The target was deoxycytidine triphosphate deaminase from Haloquadratum.

Target sequence: MTSLIEAVDGIVHEPTQTRDDDGVDLTVTEIYTIEHRGQIDFGGGELEPADVAPHSKEFHHEDDTYRWWHLNEGLYLIEYNESLSTSAYLQPHVEVLERGASHPSLQVKSLPMVPLRVSAAGIAIKENARVSVIRPV

Starting nanobody (numbered sequentially, without an antibody scheme): QVQLQESGGGLVQAGGSLRLSCAASGTNFRVNSMGWYRQAPGKEREFVATIDKHGTTDYADSVKGRFTISRDNAKNTVYLQMNSLKPEDTAVYYCAVSIGALPDDRYWGQGTQVTVSS

Backbone model:
């Protein structure tokens, strides 16, 4: 039996990201705005991704070593530091939910970019923040 | 577990140069901010330089223009090029990585001695 974390590449810090409920916390490397629509069809021959651009990020304090995304109300795409080589359930981290943002929960075989919806109050997210959880199927 | 190993220290004459290296393991190097700090005898550890995952650098005023931090993600290594060395640069130099949001989440190497003779 292999723990889920052994099927995850790109872990930033294993003790911090290993959960006591057999899940693994996932960290954000980039947040994108969607600039131009993509398209989707029945057969896949006319699939086109949306055009995306990195959202700006800034230090909160002069002596910080990591920047923050300051997100206003809207929809964004998040990209993880990690990659996954097995099936898992993907869900938002509770700390994200409690701060007024969310993304879909779904079963995945590899980590997609997921849409992050941000409420009217906005949210600040730090580089490498733990924003999602994966759990064994 | 995060491990940092410094090398490249030694004895050098004032005005000389040294290049320090720090090899990192146990963490995803390319997405972490890396730094150099130093501690002279009887003094508190002080900031020298940082480099973030995007290559953006910052330096203590005392070393600006003389020291250059760089990183090589393929080798999981951060460097400190020290030029125009002065006796006041004498210290143990420590490599550090920050994993969390707080200063207490920094991991340190064992240090390498730099001694600058007049």
């Amino acid at each position: 039996m292999t723990s889920l974390i052994e099927a995850v590449d790109g872990i930033v810090h294993e003790p911090t990201q290993t959960r006591d409920d057999d899940g693994v916390d996932l960290t954000v490397t980039e947040i994108y705005t969607i600039e131009h629509r993509g398209q989707i069809d029945f057969g896949g021959g006319e699939l086109e991704p949306a055009d995306v651009a990195p959202h700006s990020k800034e230090f909160h304090h002069e002596d910080d070593t990591y920047r923050w995304w300051h997100l206003n109300e809207g929809l964004y795409l998040i990209e993880y530091n990690e990659s996954l080589s097995t099936s898992a359930y993907l869900q938002p981290h509770v700390e994200v939910l409690e701060r007024g943002a969310s993304h879909p929960s779904l079963q995945v075989k590899s980590l997609p970019m997921v849409p992050l919806r941000v409420s009217a109050a906005g949210i600040a997210i730090k580089e490498n923040a733990r924003v999602s959880v994966i759990r064994p199927v | 577990q995060v491990q940092l190993q410094e090398s490249g220290g030694g004895l050098v004459q004032a005005g000389g140069s040294l290049r320090l290296s720090c090899a990192a393991s146990g963490t995803n190097f390319r997405v972490n901010s890396m730094g150099w700090y130093r501690q002279a005898p009887g003094k508190e550890r002080e900031f020298v330089a940082t480099i973030d995952k995007h290559g953006t650098t910052d330096y203590a005023d005392s070393v600006k223009g003389r020291f250059t931090i760089s990183r090589d993600n393929a080798k999981n290594t951060v460097y400190l090029q020290m030029n125009s060395l002065k006796p006041e640069d004498t210290a143990v130099y420590y490599c550090a990585v920050s994993i969390g949001a707080l200063p207490d989440d920094r991991y340190w190497g064992q240090g390498t001695q730099v001694t600058v003779s007049s």

All structures and binding changes here were predicted by computation, and none was checked experimentally.

Round 1 tried Val31→Ile in CDR1, and next to the parent the variant was predicted to bind far worse. Val31 had rested against the target's Asn81 while its backbone hydrogen-bonded to the target's Asn128. With isoleucine, the model could not place the nanobody reliably. The substitution added only a methylene, so the fit here may have been too snug for a larger side chain.

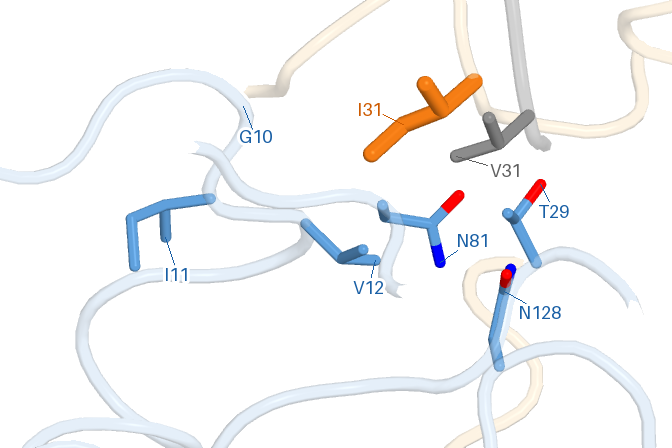
Val31→Ile near the target's Asn81 and Asn128, with the old side chain gray, the new one orange and target residues blue. These views use one predicted model apiece and draw its polar contacts as dashes; the text follows the consensus of the predictions, so the two can differ.

With Tyr107→Phe in CDR3, round 2's binder appeared in the prediction to bind more tightly. The tyrosine had hydrogen-bonded to the target's His13, whereas phenylalanine lay against that residue. Elsewhere in the loop, Ile99 gained contact with the target's Val12, and the Gly100 backbone formed a hydrogen bond to the target's Lys126. The hydroxyl seemed dispensable, and removing it may have let CDR3 settle better. This variant became the parent.

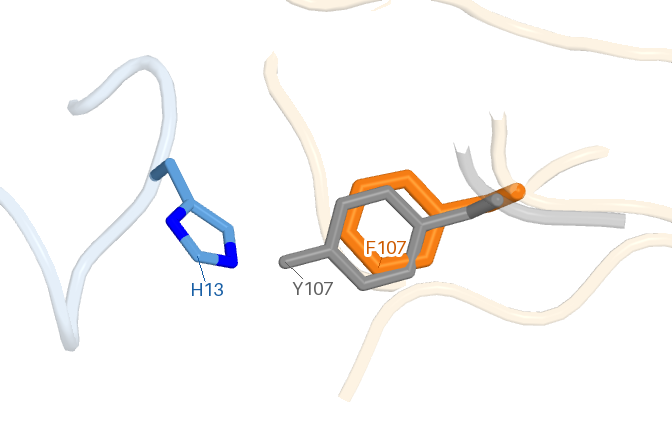
Tyr107→Phe beside the target's His13.

Round 3 evaluated His54→Lys in CDR2, and the computed call was strongly unfavorable. His54 had leaned on the target's Lys57 and hydrogen-bonded to its Glu127, but the variant had no dependable binding arrangement. Lysine might look like a good partner for glutamate, yet it would also put a positive charge beside Lys57. A flat, largely neutral imidazole probably suited both neighbors better.

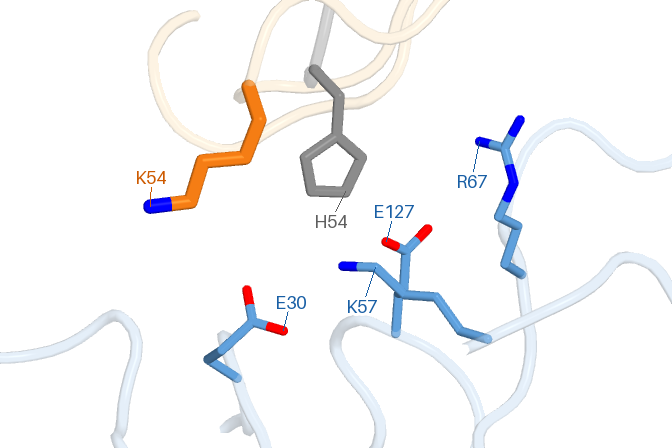
His54→Lys with the target's Lys57 and Glu127.

The round 4 variant, Asp52→Asn in CDR2, was expected to bind much less strongly than the parent. Asp52 had formed a salt bridge with the target's Arg67, and with asparagine no trustworthy complex emerged. Asparagine keeps nearly the same shape and can still hydrogen-bond, which pointed to the negative charge as the important feature.

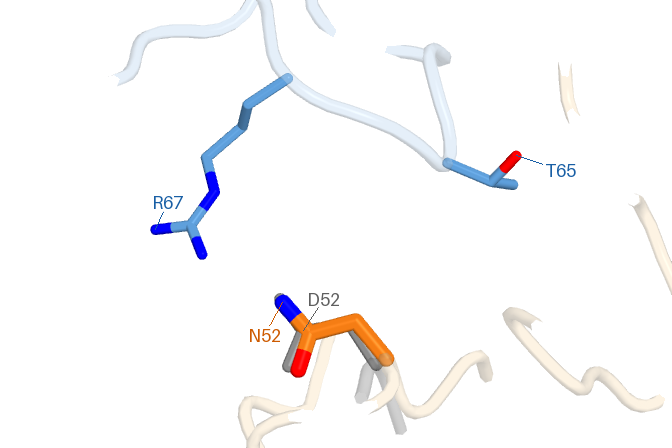
Asp52→Asn near the target's Thr65 and Arg67.

In round 5, the binder carrying Ser33→His in CDR1 and Asp52→Asn showed a large predicted loss of affinity. Ser33 had hydrogen-bonded to the backbone of the target's Thr65, and it both touched the target's Tyr66 and bonded to it through its own backbone. The double variant's placement was uncertain. Since Asn52 had already caused a large drop alone, this showed only that His33 did not rescue it.

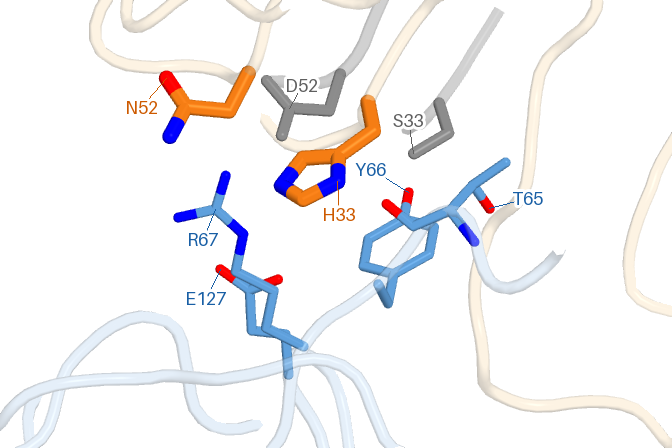
Ser33→His and Asp52→Asn with the target's Thr65, Tyr66 and Arg67.

Round 6's substitution, Asn28→His in CDR1, sharply lowered modelled affinity. Asn28 had sat against the target's Gly10 and hydrogen-bonded to its backbone, and the histidine variant did not settle into a credible pose. Glycine lets a partner come very close to the main chain, and a compact amide may have used that opening in a way a bulkier ring could not.

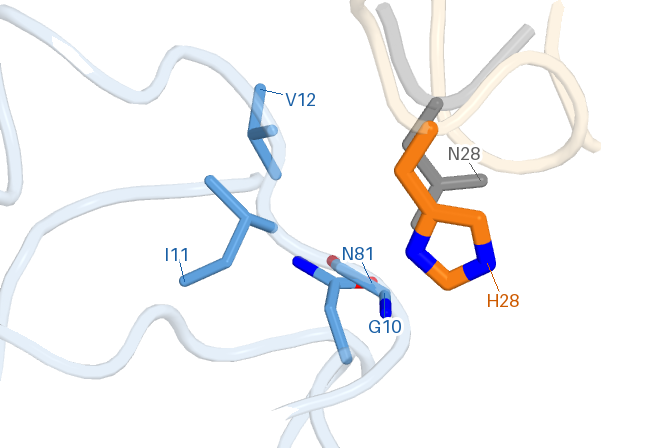
Asn28→His near the target's Gly10, Ile11 and Val12.

Round 7 tested Asp52→Ile, which was predicted to bind far worse than the parent. Isoleucine could not reproduce the salt bridge to the target's Arg67, and no convincing complex was found. A hydrophobic side chain would leave that arginine without its counter-charge, in keeping with the asparagine result.

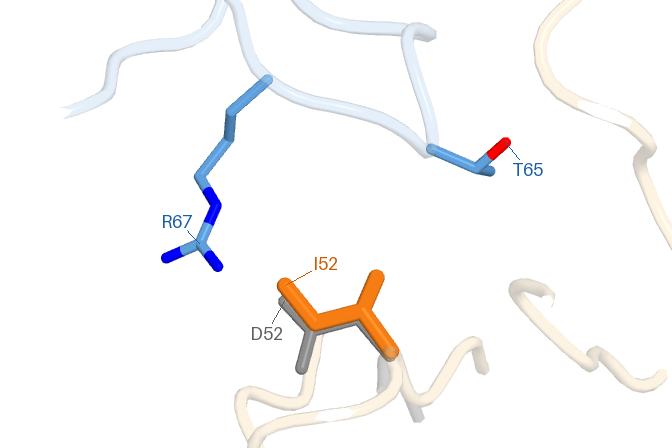
Asp52→Ile near the target's Thr65 and Arg67.

With Asn32→Trp in CDR1 and Asp52→Tyr together, the round 8 binder appeared to bind less tightly in the model. Asn32, which had hydrogen-bonded to the target's Tyr66 in the starting design, only grazed the target's Val12, Tyr66 and Asn128 in this parent. Trp32 reached the Val12 backbone with a hydrogen bond, while Tyr52 traded the Arg67 salt bridge for contact with the target's Phe59 and Thr65.

The binder's Lys53 also gained a hydrogen bond to Asn128, but its His54 came away from the target's Lys57, and its Ile99 from Val12. The new contacts apparently did not make up for those lost.

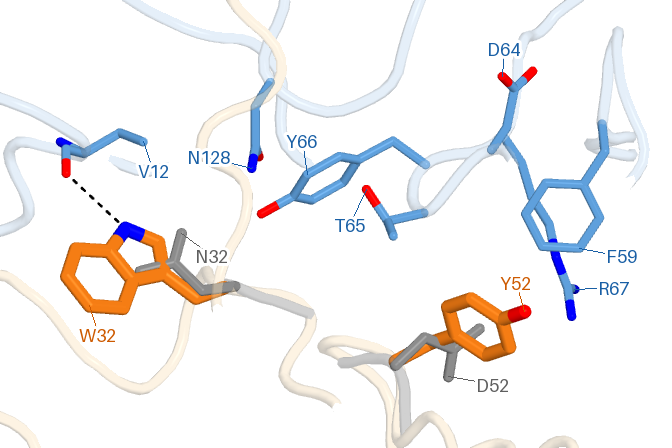
Asn32→Trp and Asp52→Tyr with the target's Val12, Phe59, Thr65, Tyr66 and Arg67.

Round 9 evaluated Asp52→Tyr alone, and the predicted effect was very unfavorable. Once again the charge that paired with the target's Arg67 was gone, and the binding mode could not be established. The milder drop in round 8 suggested that Trp32 had partly compensated, perhaps through its backbone contact with the target, though it was never tested with Asp52 intact.

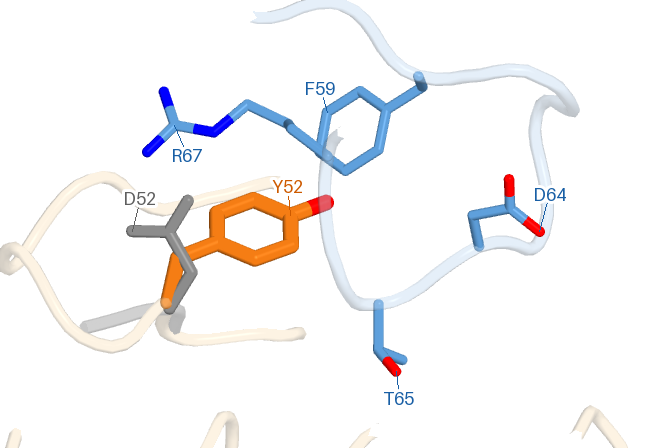
Asp52→Tyr near the target's Phe59, Thr65 and Arg67.

In round 10, the Thr27→Lys variant in CDR1 was computed to bind much more weakly than the parent. Thr27 had hydrogen-bonded to the backbone of the target's Val12, whereas the lysine variant could not be positioned with confidence. Threonine holds its hydroxyl close to the main chain, and an amine at the end of a long, flexible chain was probably a poor replacement at that distance.

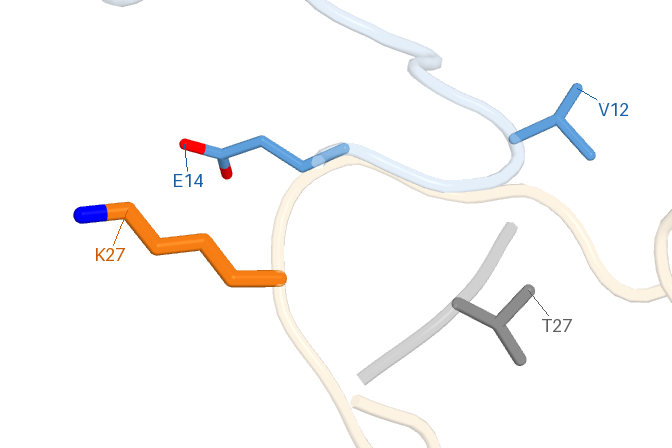
Thr27→Lys, laid onto the parent's pose, near the target's Val12 and Glu14.

The binder carrying Asn32→Asp in round 11 showed a steep loss of predicted affinity. Asn32 had only brushed the target's Val12, Tyr66 and Asn128, so its contacts did not explain why the variant lacked a reliable pose. One possibility was that a charge became partly buried among uncharged neighbors, with nothing to offset the loss of water around it.

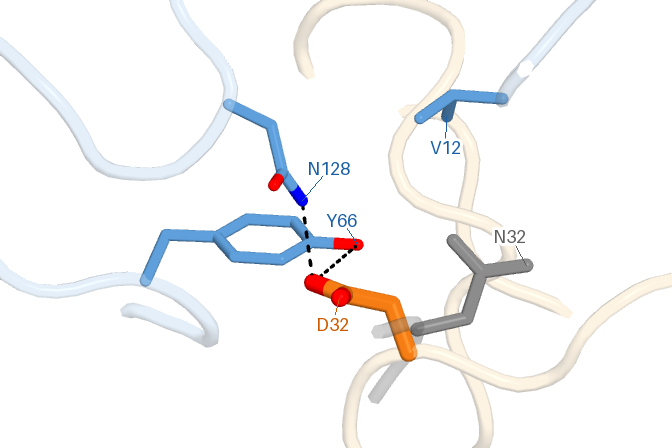
Asn32→Asp with the target's Val12, Tyr66 and Asn128.

Round 12 combined Asn28→Glu in CDR1 with Gly100→Val in CDR3, greatly lowering expected affinity. In the parent, Asn28 had bonded to the backbone of the target's Gly10 and the Gly100 backbone to the target's Lys126, but the variant gave no firm structure to compare. Glutamate lacks the amide's hydrogen-bond donor, and valine restricts backbone shapes open to glycine. Either or both could have been responsible.

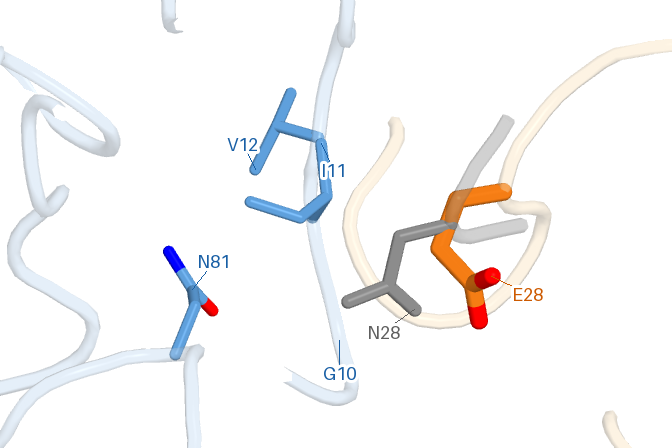
Asn28→Glu near the target's Gly10, Ile11 and Val12.

Round 13 tried Asp58→Lys in CDR2, and next to the parent it was predicted to bind better. Asp58 had made no lasting contact with the target. Lys58 lay along the target's Phe59 and hydrogen-bonded to the backbone of its Glu62 and Asp64. That loop is acidic, including Asp63 as well, so reversing the binder's charge plausibly turned repulsion into attraction.

The gain came even though the binder's Ile99 lost touch with the target's Val12 and its Gly100 lost the bond to Lys126. Lys58 was carried forward alongside Phe107.

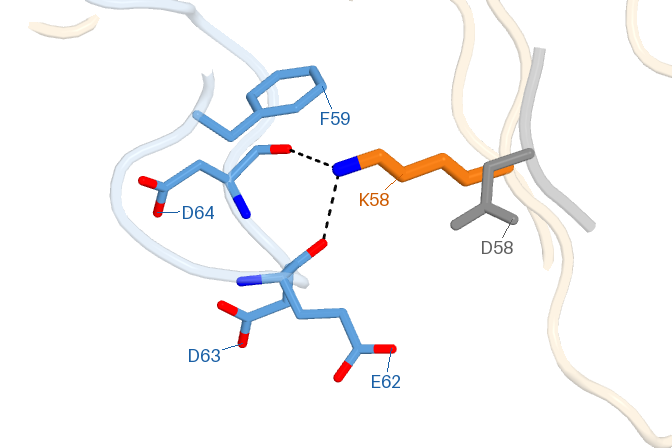
Asp58→Lys with the target's Phe59, Glu62, Asp63 and Asp64.

With Ser33→Lys in round 14, the modelled binder appeared to hold the target less tightly. Lys33 kept the same kinds of contact that serine had made with the target's Thr65 and Tyr66. The losses were elsewhere: the binder's Thr50 left Thr65, and its Lys58 lost both Phe59 and the bond to the Glu62 backbone. The longer side chain may have nudged this target loop away from CDR2.

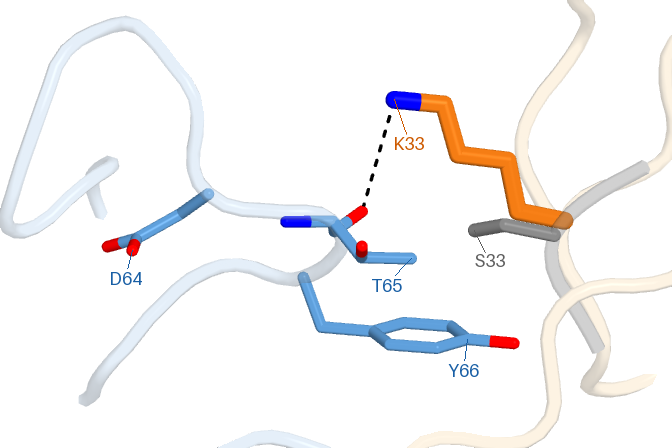
Ser33→Lys with the target's Asp64, Thr65 and Tyr66.

Round 15 evaluated Lys53→Arg in CDR2, and the computed call was favorable. Lysine had hydrogen-bonded to both the side chain and the backbone of the target's Thr29, while arginine kept only the side-chain bond. The contacts therefore did not account for the gain, although a broad guanidinium group may have suited the polar surface near the target's Glu127. Arg53 joined the parent.

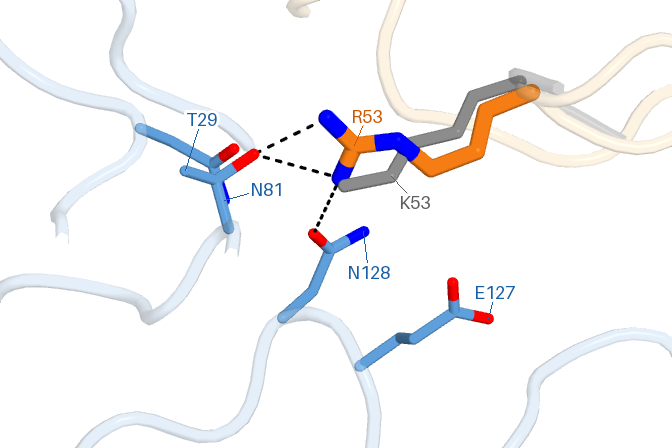
Lys53→Arg near the target's Thr29, Glu127 and Asn128.

The round 16 variant, with Asn32→Val in CDR1 and Ala101→Gly in CDR3, was predicted to bind more strongly than the parent. Val32 only skimmed the target's Val12 and Tyr66, dropping asparagine's faint contact with Asn128. Ala101 had grazed the target's Thr16, whereas Gly101 lightly touched Tyr66 and Lys126, and the neighboring Gly100 regained its backbone bond to Lys126.

Valine may have suited its fairly nonpolar surroundings, and glycine may have freed CDR3 to shift. Neither was tested alone, so the credit went to the pair, and both were kept.

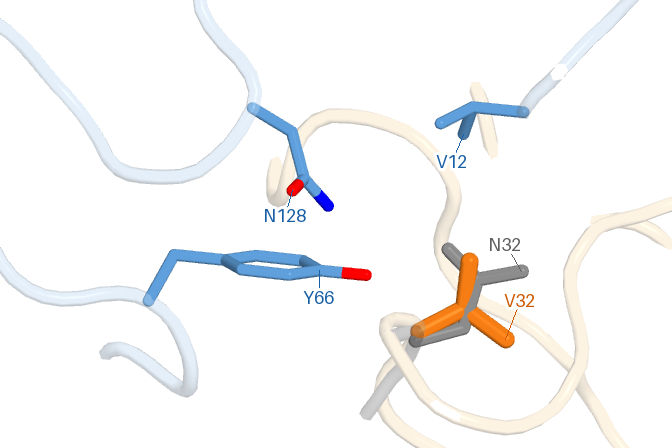
Asn32→Val with the target's Val12, Tyr66 and Asn128.

That made the round 16 design the best overall, carrying Asn32→Val, Lys53→Arg, Asp58→Lys, Ala101→Gly and Tyr107→Phe. It had a confidently modelled interface and was predicted to bind far better than the starting nanobody.

Final sequence: QVQLQESGGGLVQAGGSLRLSCAASGTNFRVVSMGWYRQAPGKEREFVATIDRHGTTKYADSVKGRFTISRDNAKNTVYLQMNSLKPEDTAVYYCAVSIGGLPDDRFWGQGTQVTVSS

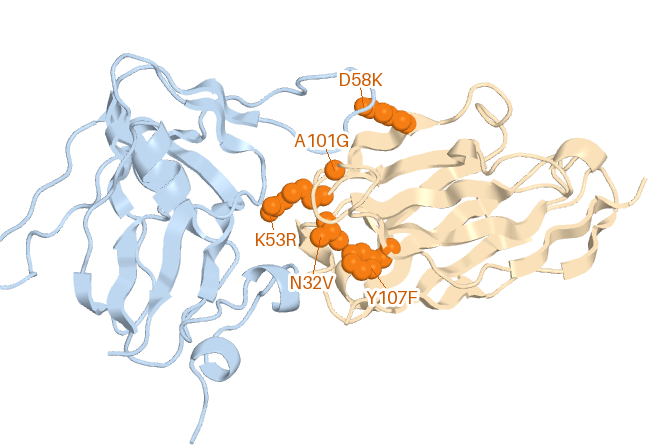
The final complex, with the target pale blue, the binder pale orange and side chains that differ from the start shown as orange spheres.

For this target, the predictions favored a CDR2 matched to the local charges. That meant Asp52 facing the target's Arg67, His54 between its Lys57 and Glu127, arginine at 53 by its Thr29, and lysine at 58 reaching its acidic loop. CDR1 did best with compact side chains: Thr27 and Asn28 against the target's backbone at Val12 and Gly10, Val31 on its Asn81, and Ser33 at its Thr65 and Tyr66. In CDR3, phenylalanine at 107 was preferred against the target's His13, and glycine at 101 was favored in combination with Val32.

The binder's Thr50, Thr56, Ser98 and Ile99 also contacted the target but were never varied, and Gly100 was changed only in a pair. The predictions argued against removing the charge at binder position 52, enlarging 27, 28, 31 or 33, and placing aspartate at 32 or lysine at 54.